# Side-chain changes in a nanobody designed against FliS

The target is the flagellar secretion chaperone FliS from Gammaproteobacteria: MNLALKKQFIKQYSDNYVETAVSEATPHKLVEMLYDAATRNIKLAKVFIQQGNNEKKSEHINKALAIINALRAGVDMDKGGEVAGNLFDLYDYCYRRLFEASLKNDTEVLDEILSHITSVSEAWKDMPENYRRASKAQIDQMSA

The starting nanobody is: EVQLVESGGGLVQAGGSLRLSCVASGIILNSPVLAWYRQPPGNERDWVATIIRKIPSYADSVKGRFTVSRDNAKNTLYLQMNSLEPEDTATYYCWDDKYDIWGQGTLVTVSS

Here is the predicted structure of the unmutated complex.
Amino acid sequence: MNLALKKQFIKQYSDNYVETAVSEATPHKLVEMLYDAATRNIKLAKVFIQQGNNEKKSEHINKALAIINALRAGVDMDKGGEVAGNLFDLYDYCYRRLFEASLKNDTEVLDEILSHITSVSEAWKDMPENYRRASKAQIDQMSA
Amino acid sequence: EVQLVESGGGLVQAGGSLRLSCVASGIILNSPVLAWYRQPPGNERDWVATIIRKIPSYADSVKGRFTVSRDNAKNTLYLQMNSLEPEDTATYYCWDDKYDIWGQGTLVTVSS
């Protein structure tokens, strides 16, 4: 795992629970946790937009952006082939749209991004072999 | 100069199927991200489906009934709509993320 990428993963989780899980989790479990965390933070940001709480909204948007950036940076474009390219473009789009939605407090765009992340998360959980192939490219990037 | 043109809309009975097409002119439709939106009469535009390269995603209201696909050789984005319901009545628009452009729309009317 690339040391910079490992440090980036640790920085994305702000509590000791996350650090413990990362150190003992399988590569498959690490990515699953990232999808769950991104989803949770986007859902919370949506609630705080509806409550008019910009401070809490920004906190959760920033966490979601960091998670998506780590996922994007972890894609091995050289070894991952077509699947790596598809994942990179998905993360890149989600990052850009999430940033725009935060600036405009656009909860409809947040719902769209949730659908994209949920789609890959479900594929990750339901087809471990295919998920391992895409994750192996990301994990190899992190291990190098 | 750059245009998206939707086609394939029309009147269909509930339970029927339609296939919408979106053809680009003035560009090659090779944006990584393409999407379908719809605007029901008197309502705001709603997201329907997005395809990110080969990864499709759908709004809950159409999941399982609609399929988004693309054919780069034909410079075309498709939306296959099955099991149509009256609530699917809307003007359908395609969108290209790279150029941030919209088509003019194609009207779909689903009668009961």

The site is a helical face of FliS, where Leu90, Tyr93 and His116 lie among charged residues such as Asp89, Arg96 and Glu112. The nanobody meets it with all three CDR loops and part of its framework. Residues are numbered sequentially along each chain, without an antibody scheme, and every change is to the nanobody. All structures and effects on binding are computed, and none has been tested experimentally.

## 1. Position 97

Changing Asp97 to Trp in CDR3 makes the design less likely to bind, by the model. The aspartate rests against target Tyr93 and forms a salt bridge with target Arg96. Tryptophan is bulky and uncharged, but the variant has no reliable pose from which to read the cause.

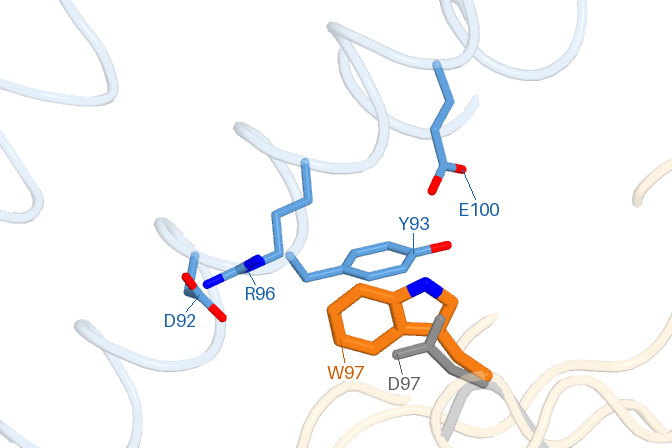
Asp97 to Trp near target Tyr93, Arg96 and Glu100, with the old side chain gray, the new one orange and target residues blue. Each close-up shows one of several predicted models, with close polar atoms joined by dashes; the text goes by what most predictions agree on, which may be fewer bonds.

## 2. Position 33

Val33 to Thr, in CDR1, scores level with the starting design and is not kept. Both side chains lie against target Tyr93, and their similar branched shapes probably make them interchangeable here.

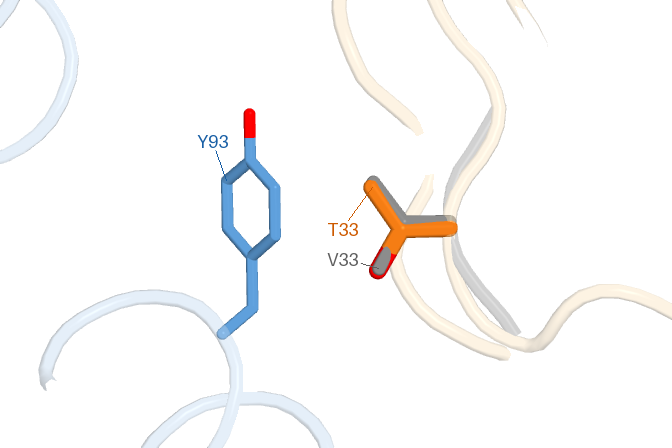
Val33 to Thr beside target Tyr93.

## 3. Positions 55 and 97

Together, Ile55 to Trp and Asp97 to Tyr score above the starting design and become the running best. In CDR2, the isoleucine contacts target Asn86 and Leu90, whereas tryptophan spans the nonpolar Leu90, Val120 and Ala123. Tyr97 stays against target Tyr93 and trades the Arg96 salt bridge for a hydrogen bond to Glu100. This trial cannot divide the credit between them.

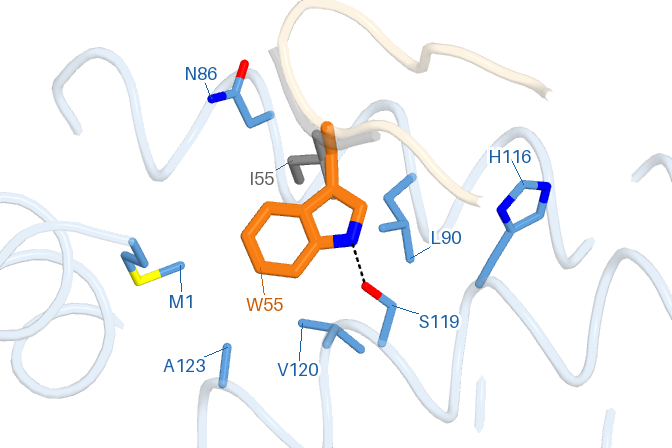
Ile55 to Trp among target Asn86, Leu90, Val120 and Ala123.

## 4. Position 55

Returning Trp55 to Ile lowers the predicted likelihood of binding. Isoleucine falls back to target Asn86 and Leu90, losing Val120 and Ala123. Since Tyr97 is retained, this isolates a benefit of tryptophan, probably from covering more hydrophobic surface.

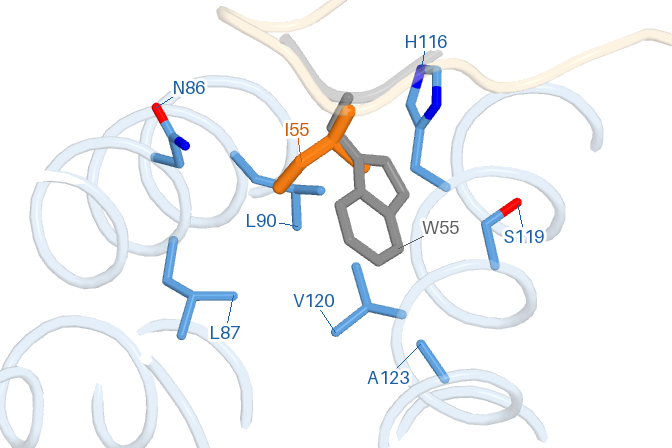
Trp55 to Ile near target Leu90, Val120 and Ala123.

## 5. Positions 32, 57 and 97

The combination of Pro32 to Met, Ser57 to Thr and Tyr97 to Asp scores far below the running best. Met32 loses proline's contact with target Asp89, while Thr57 preserves serine's contacts with target Ser115 and His116. Asp97 regains target Arg96 at the expense of Glu100. The nanobody's Trp47 adds a backbone hydrogen bond to target Glu108. Positions 32 and 97 are the likelier sources of the loss, though neither is isolated.

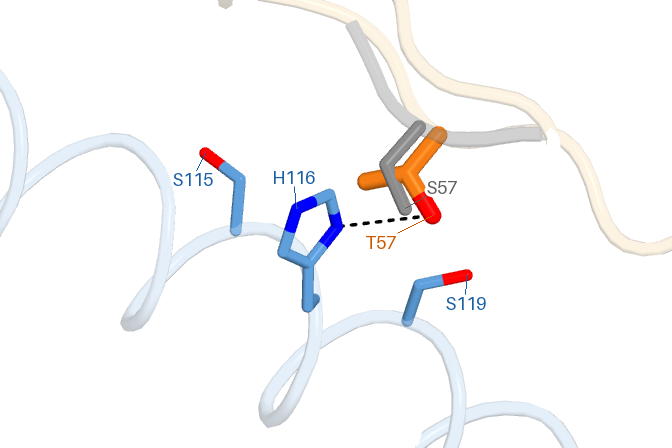
Ser57 to Thr beside target Ser115, His116 and Ser119.

## 6. Positions 33, 53 and 55

With Val33 to Ala, Arg53 to Ala and Trp55 to Phe, the design is much less likely to bind, by the model. The alanines lose valine's contact with target Tyr93 and arginine's with Asn86 and Asp89. Phe55 leaves the hydrophobic patch and only grazes target Met142, and the nanobody's Tyr37 loses a hydrogen bond to target Arg97. Shrinking these side chains together appears to displace the binder.

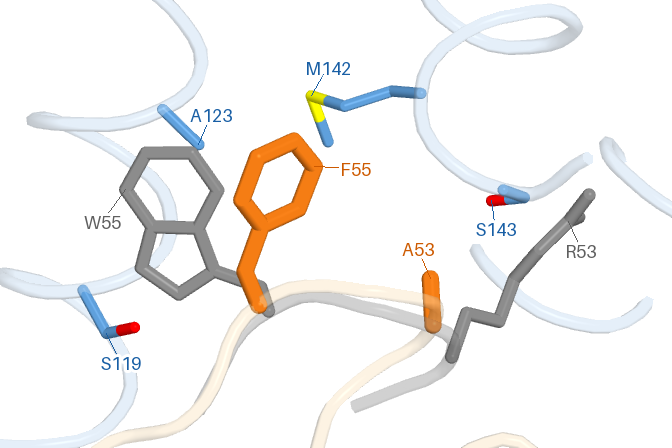
Trp55 to Phe and Arg53 to Ala with target Ala123 and Met142, the old binder laid onto the new pose.

## 7. Positions 33, 52 and 57

Val33 to Leu, Ile52 to Asp and Ser57 to Thr jointly score far below the running best. The model cannot place this variant with confidence. Ile52 had nestled among target Asp89, Leu90, Tyr93 and His116, so aspartate would put a charge in largely nonpolar surroundings beside another acid. That is a plausible cause, although the other changes may contribute.

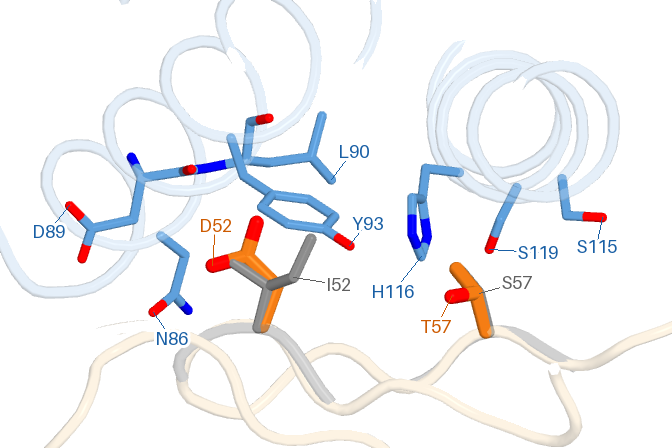
Ile52 to Asp and Ser57 to Thr near target Asp89, Leu90, Tyr93 and His116, the variant laid onto the earlier pose.

## 8. Position 57

Ser57 to Ala, in CDR2, makes the design more likely to bind, by the model, and is carried forward. Alanine still touches target His116 but gives up serine's hydrogen bond to it and the contact with Ser115. Framework Trp47 now meets target Glu108 and forms a backbone hydrogen bond with it. The smaller residue may let the nanobody settle differently, but that bond also appears in trial 5 and cannot explain the gain alone.

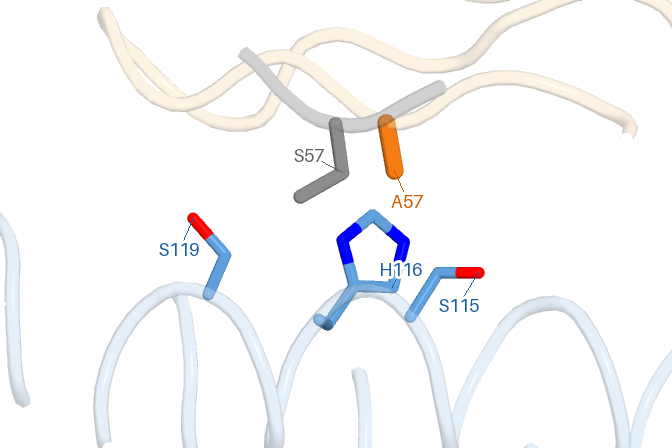
Ser57 to Ala beside target Ser115, His116 and Ser119.

## 9. Positions 32, 53 and 95

Combining Pro32 to Ile, Arg53 to Tyr and Trp95 to Leu drops the design far below the running best, with no dependable pose. The changes remove arginine's salt bridge to target Asp89, a proline that may shape CDR1, and a CDR3 tryptophan that brushes target Tyr93 and Arg97. Their effects cannot be separated.

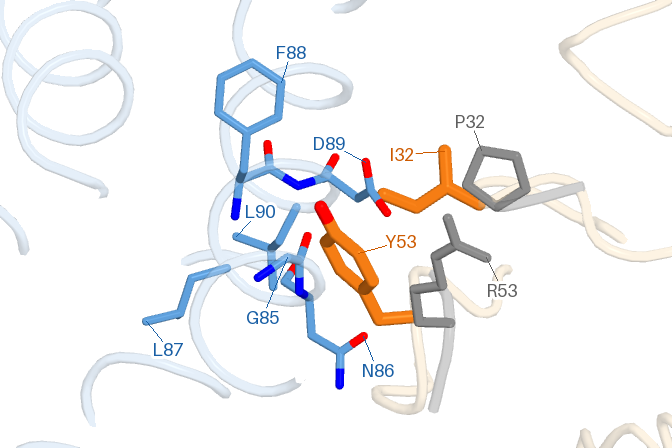
Arg53 to Tyr and Pro32 to Ile near target Asn86 and Asp89, the variant laid onto the earlier pose.

## 10. Positions 52, 56 and 58

Ile52 to Val, Pro56 to Tyr and Tyr58 to His, all in CDR2, score above the running best and are carried forward. Valine keeps target Asp89, Leu90 and Tyr93 but releases His116. Tyr56, like the proline, only skims the target near Ser119, and His58 loses tyrosine's faint contact with Ser115. The nanobody's Tyr97 gains packing against target Glu100. These small shifts do not clearly explain the improvement.

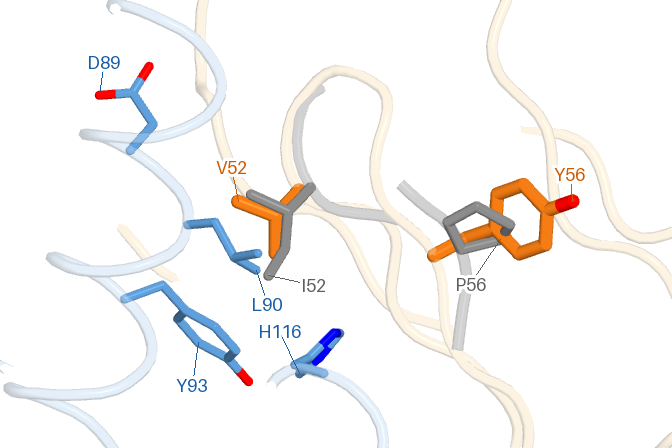
Ile52 to Val and Pro56 to Tyr with target Asp89, Leu90, Tyr93 and His116.

## 11. Positions 54 and 97

The model rates binding less likely after Lys54 to Phe and Tyr97 to Trp. Phe54 settles against target Asn86, where lysine makes only glancing contact with Glu82 and Asn86. Trp97 retains target Tyr93 but shifts from Arg97 and Glu100 to Arg96, losing the hydrogen bond. A poorer fit for tryptophan would agree with trial 1, though Phe54 may share responsibility.

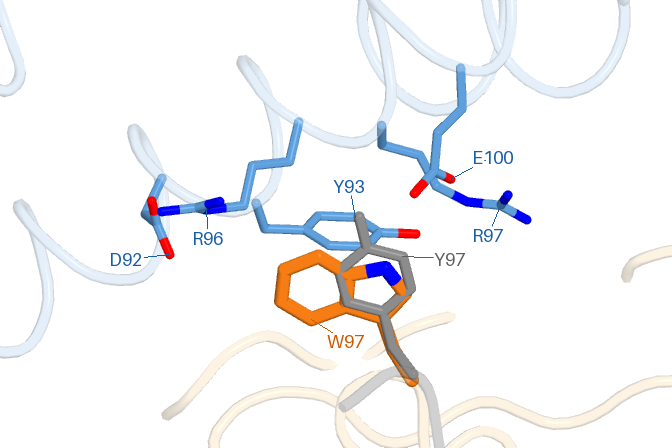
Tyr97 to Trp among target Tyr93, Arg96, Arg97 and Glu100.

## 12. Positions 52, 55 and 97

Restoring starting residues through Val52 to Ile, Trp55 to Ile and Tyr97 to Asp scores far below the running best. Ile52 regains target His116, but Ile55 loses Leu87, Val120 and Ala123, and Asp97 exchanges Arg97 and Glu100 for Arg96. Extra packing by the nanobody's Arg53, Lys54 and Trp95 does not compensate, consistent with the two aromatic side chains supporting the interface.

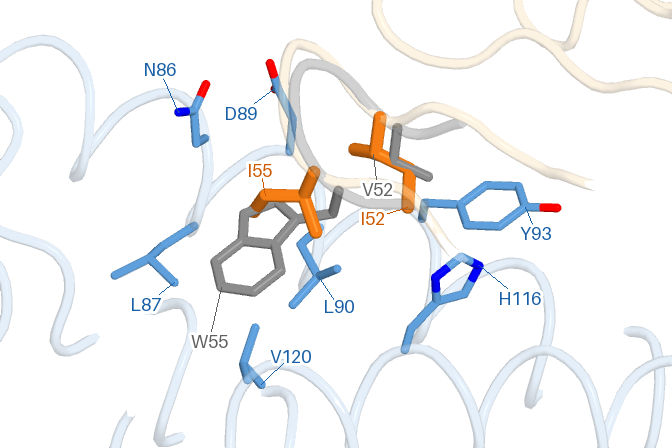
Trp55 to Ile and Val52 to Ile near target Leu87, Leu90, His116 and Val120.

## 13. Position 97

Tyr97 to Gln alone leaves the design much less likely to bind, by the model. Glutamine touches target Tyr93 and hydrogen-bonds to Arg96, but loses Arg97 and Glu100. A flexible polar side chain apparently cannot replace tyrosine's flat ring and the hydroxyl at its tip.

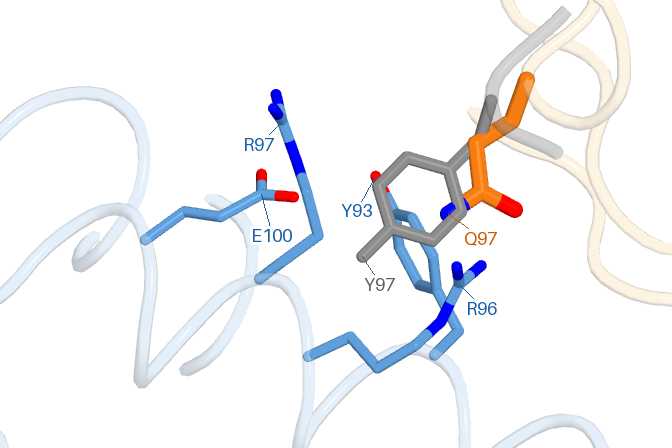
Tyr97 to Gln among target Tyr93, Arg96, Arg97 and Glu100.

## 14. Position 32

Pro32 to Asp, in CDR1, scores below the running best. Proline sits lightly against target Asp89, and aspartate brings a like charge close to it. Repulsion, perhaps with a looser loop, probably outweighs a new hydrogen bond from the nanobody's Arg53 to target Asn86.

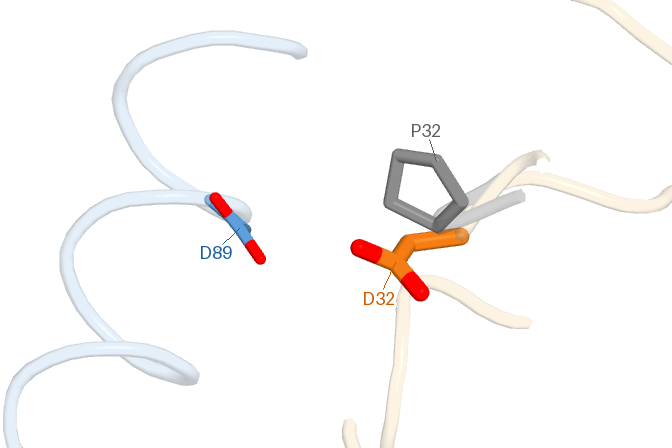
Pro32 to Asp beside target Asp89.

## 15. Position 97

Predicted binding falls sharply with Tyr97 to Gly. Without a side chain, the residue loses target Tyr93, Arg97 and Glu100 and barely reaches Arg96. The nanobody's Trp95 gains contact with target Tyr93, but seemingly cannot stand in for the missing ring.

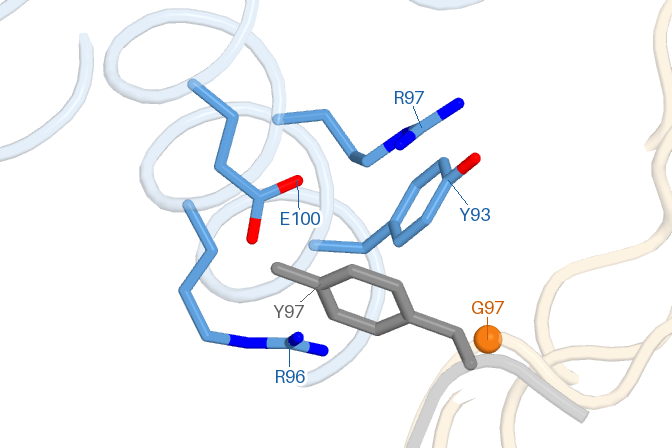
Tyr97 to Gly near target Tyr93, Arg96, Arg97 and Glu100.

## 16. Position 53

Arg53 to Ser, in CDR2, scores about the same as the running best and is not kept. Serine retains target Asn86 and Asp89, replacing the Asp89 salt bridge with a hydrogen bond. The nanobody's Lys54 gains packing on Asn86, and Trp55 hydrogen-bonds to that residue's backbone. The positive charge therefore appears dispensable when polar contacts take its place.

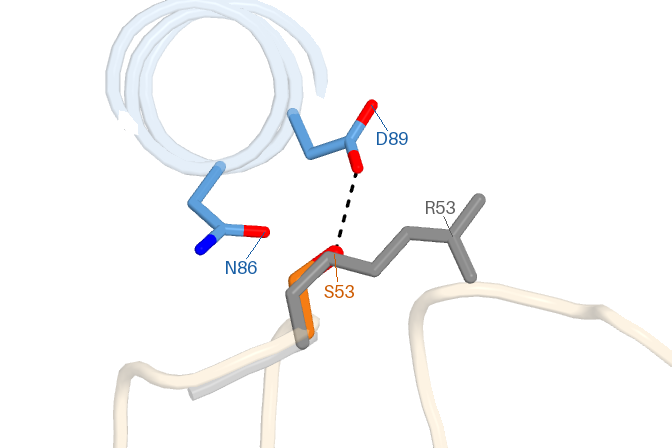
Arg53 to Ser beside target Asn86 and Asp89.

## Final design and what the target wants

The best design is that of trial 10: EVQLVESGGGLVQAGGSLRLSCVASGIILNSPVLAWYRQPPGNERDWVATIVRKWYAHADSVKGRFTVSRDNAKNTLYLQMNSLEPEDTATYYCWDYKYDIWGQGTLVTVSS

It carries Val52, Trp55, Tyr56, Ala57, His58 and Tyr97, scores far above the starting nanobody, and has a confidently predicted interface.

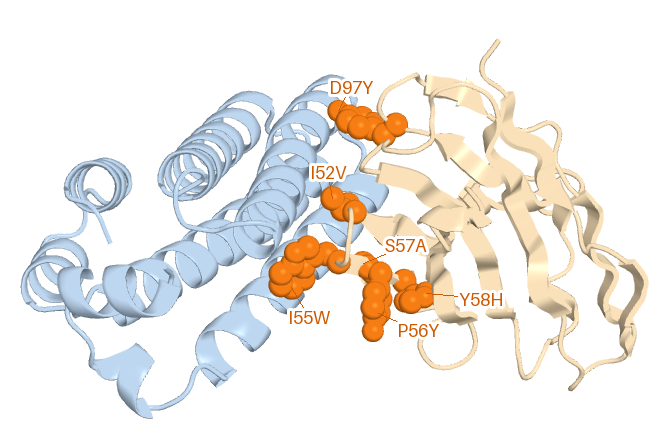
The final complex, with the target pale blue, the binder pale orange and the changed side chains as orange spheres.

The predictions favor two aromatic anchors on the nanobody. Trp55 covers target Leu87, Leu90, Val120 and Ala123, while Tyr97 packs against target Tyr93 and Arg97 and hydrogen-bonds to Glu100. They also favor alanine over serine at 57, beside target His116, and an aliphatic residue at 52, against target Leu90 and Tyr93. Position 33 accepts valine or threonine, and position 53 accepts arginine or serine as a partner for target Asp89. Framework Tyr37 and Trp47, with CDR2 Thr50, add hydrogen bonds to target Arg97, Glu108 and Glu112, respectively.

The model disfavors a smaller side chain at 55, the replacements tried for Tyr97, and an acid near target Asp89, clearly at position 32 and possibly at 52.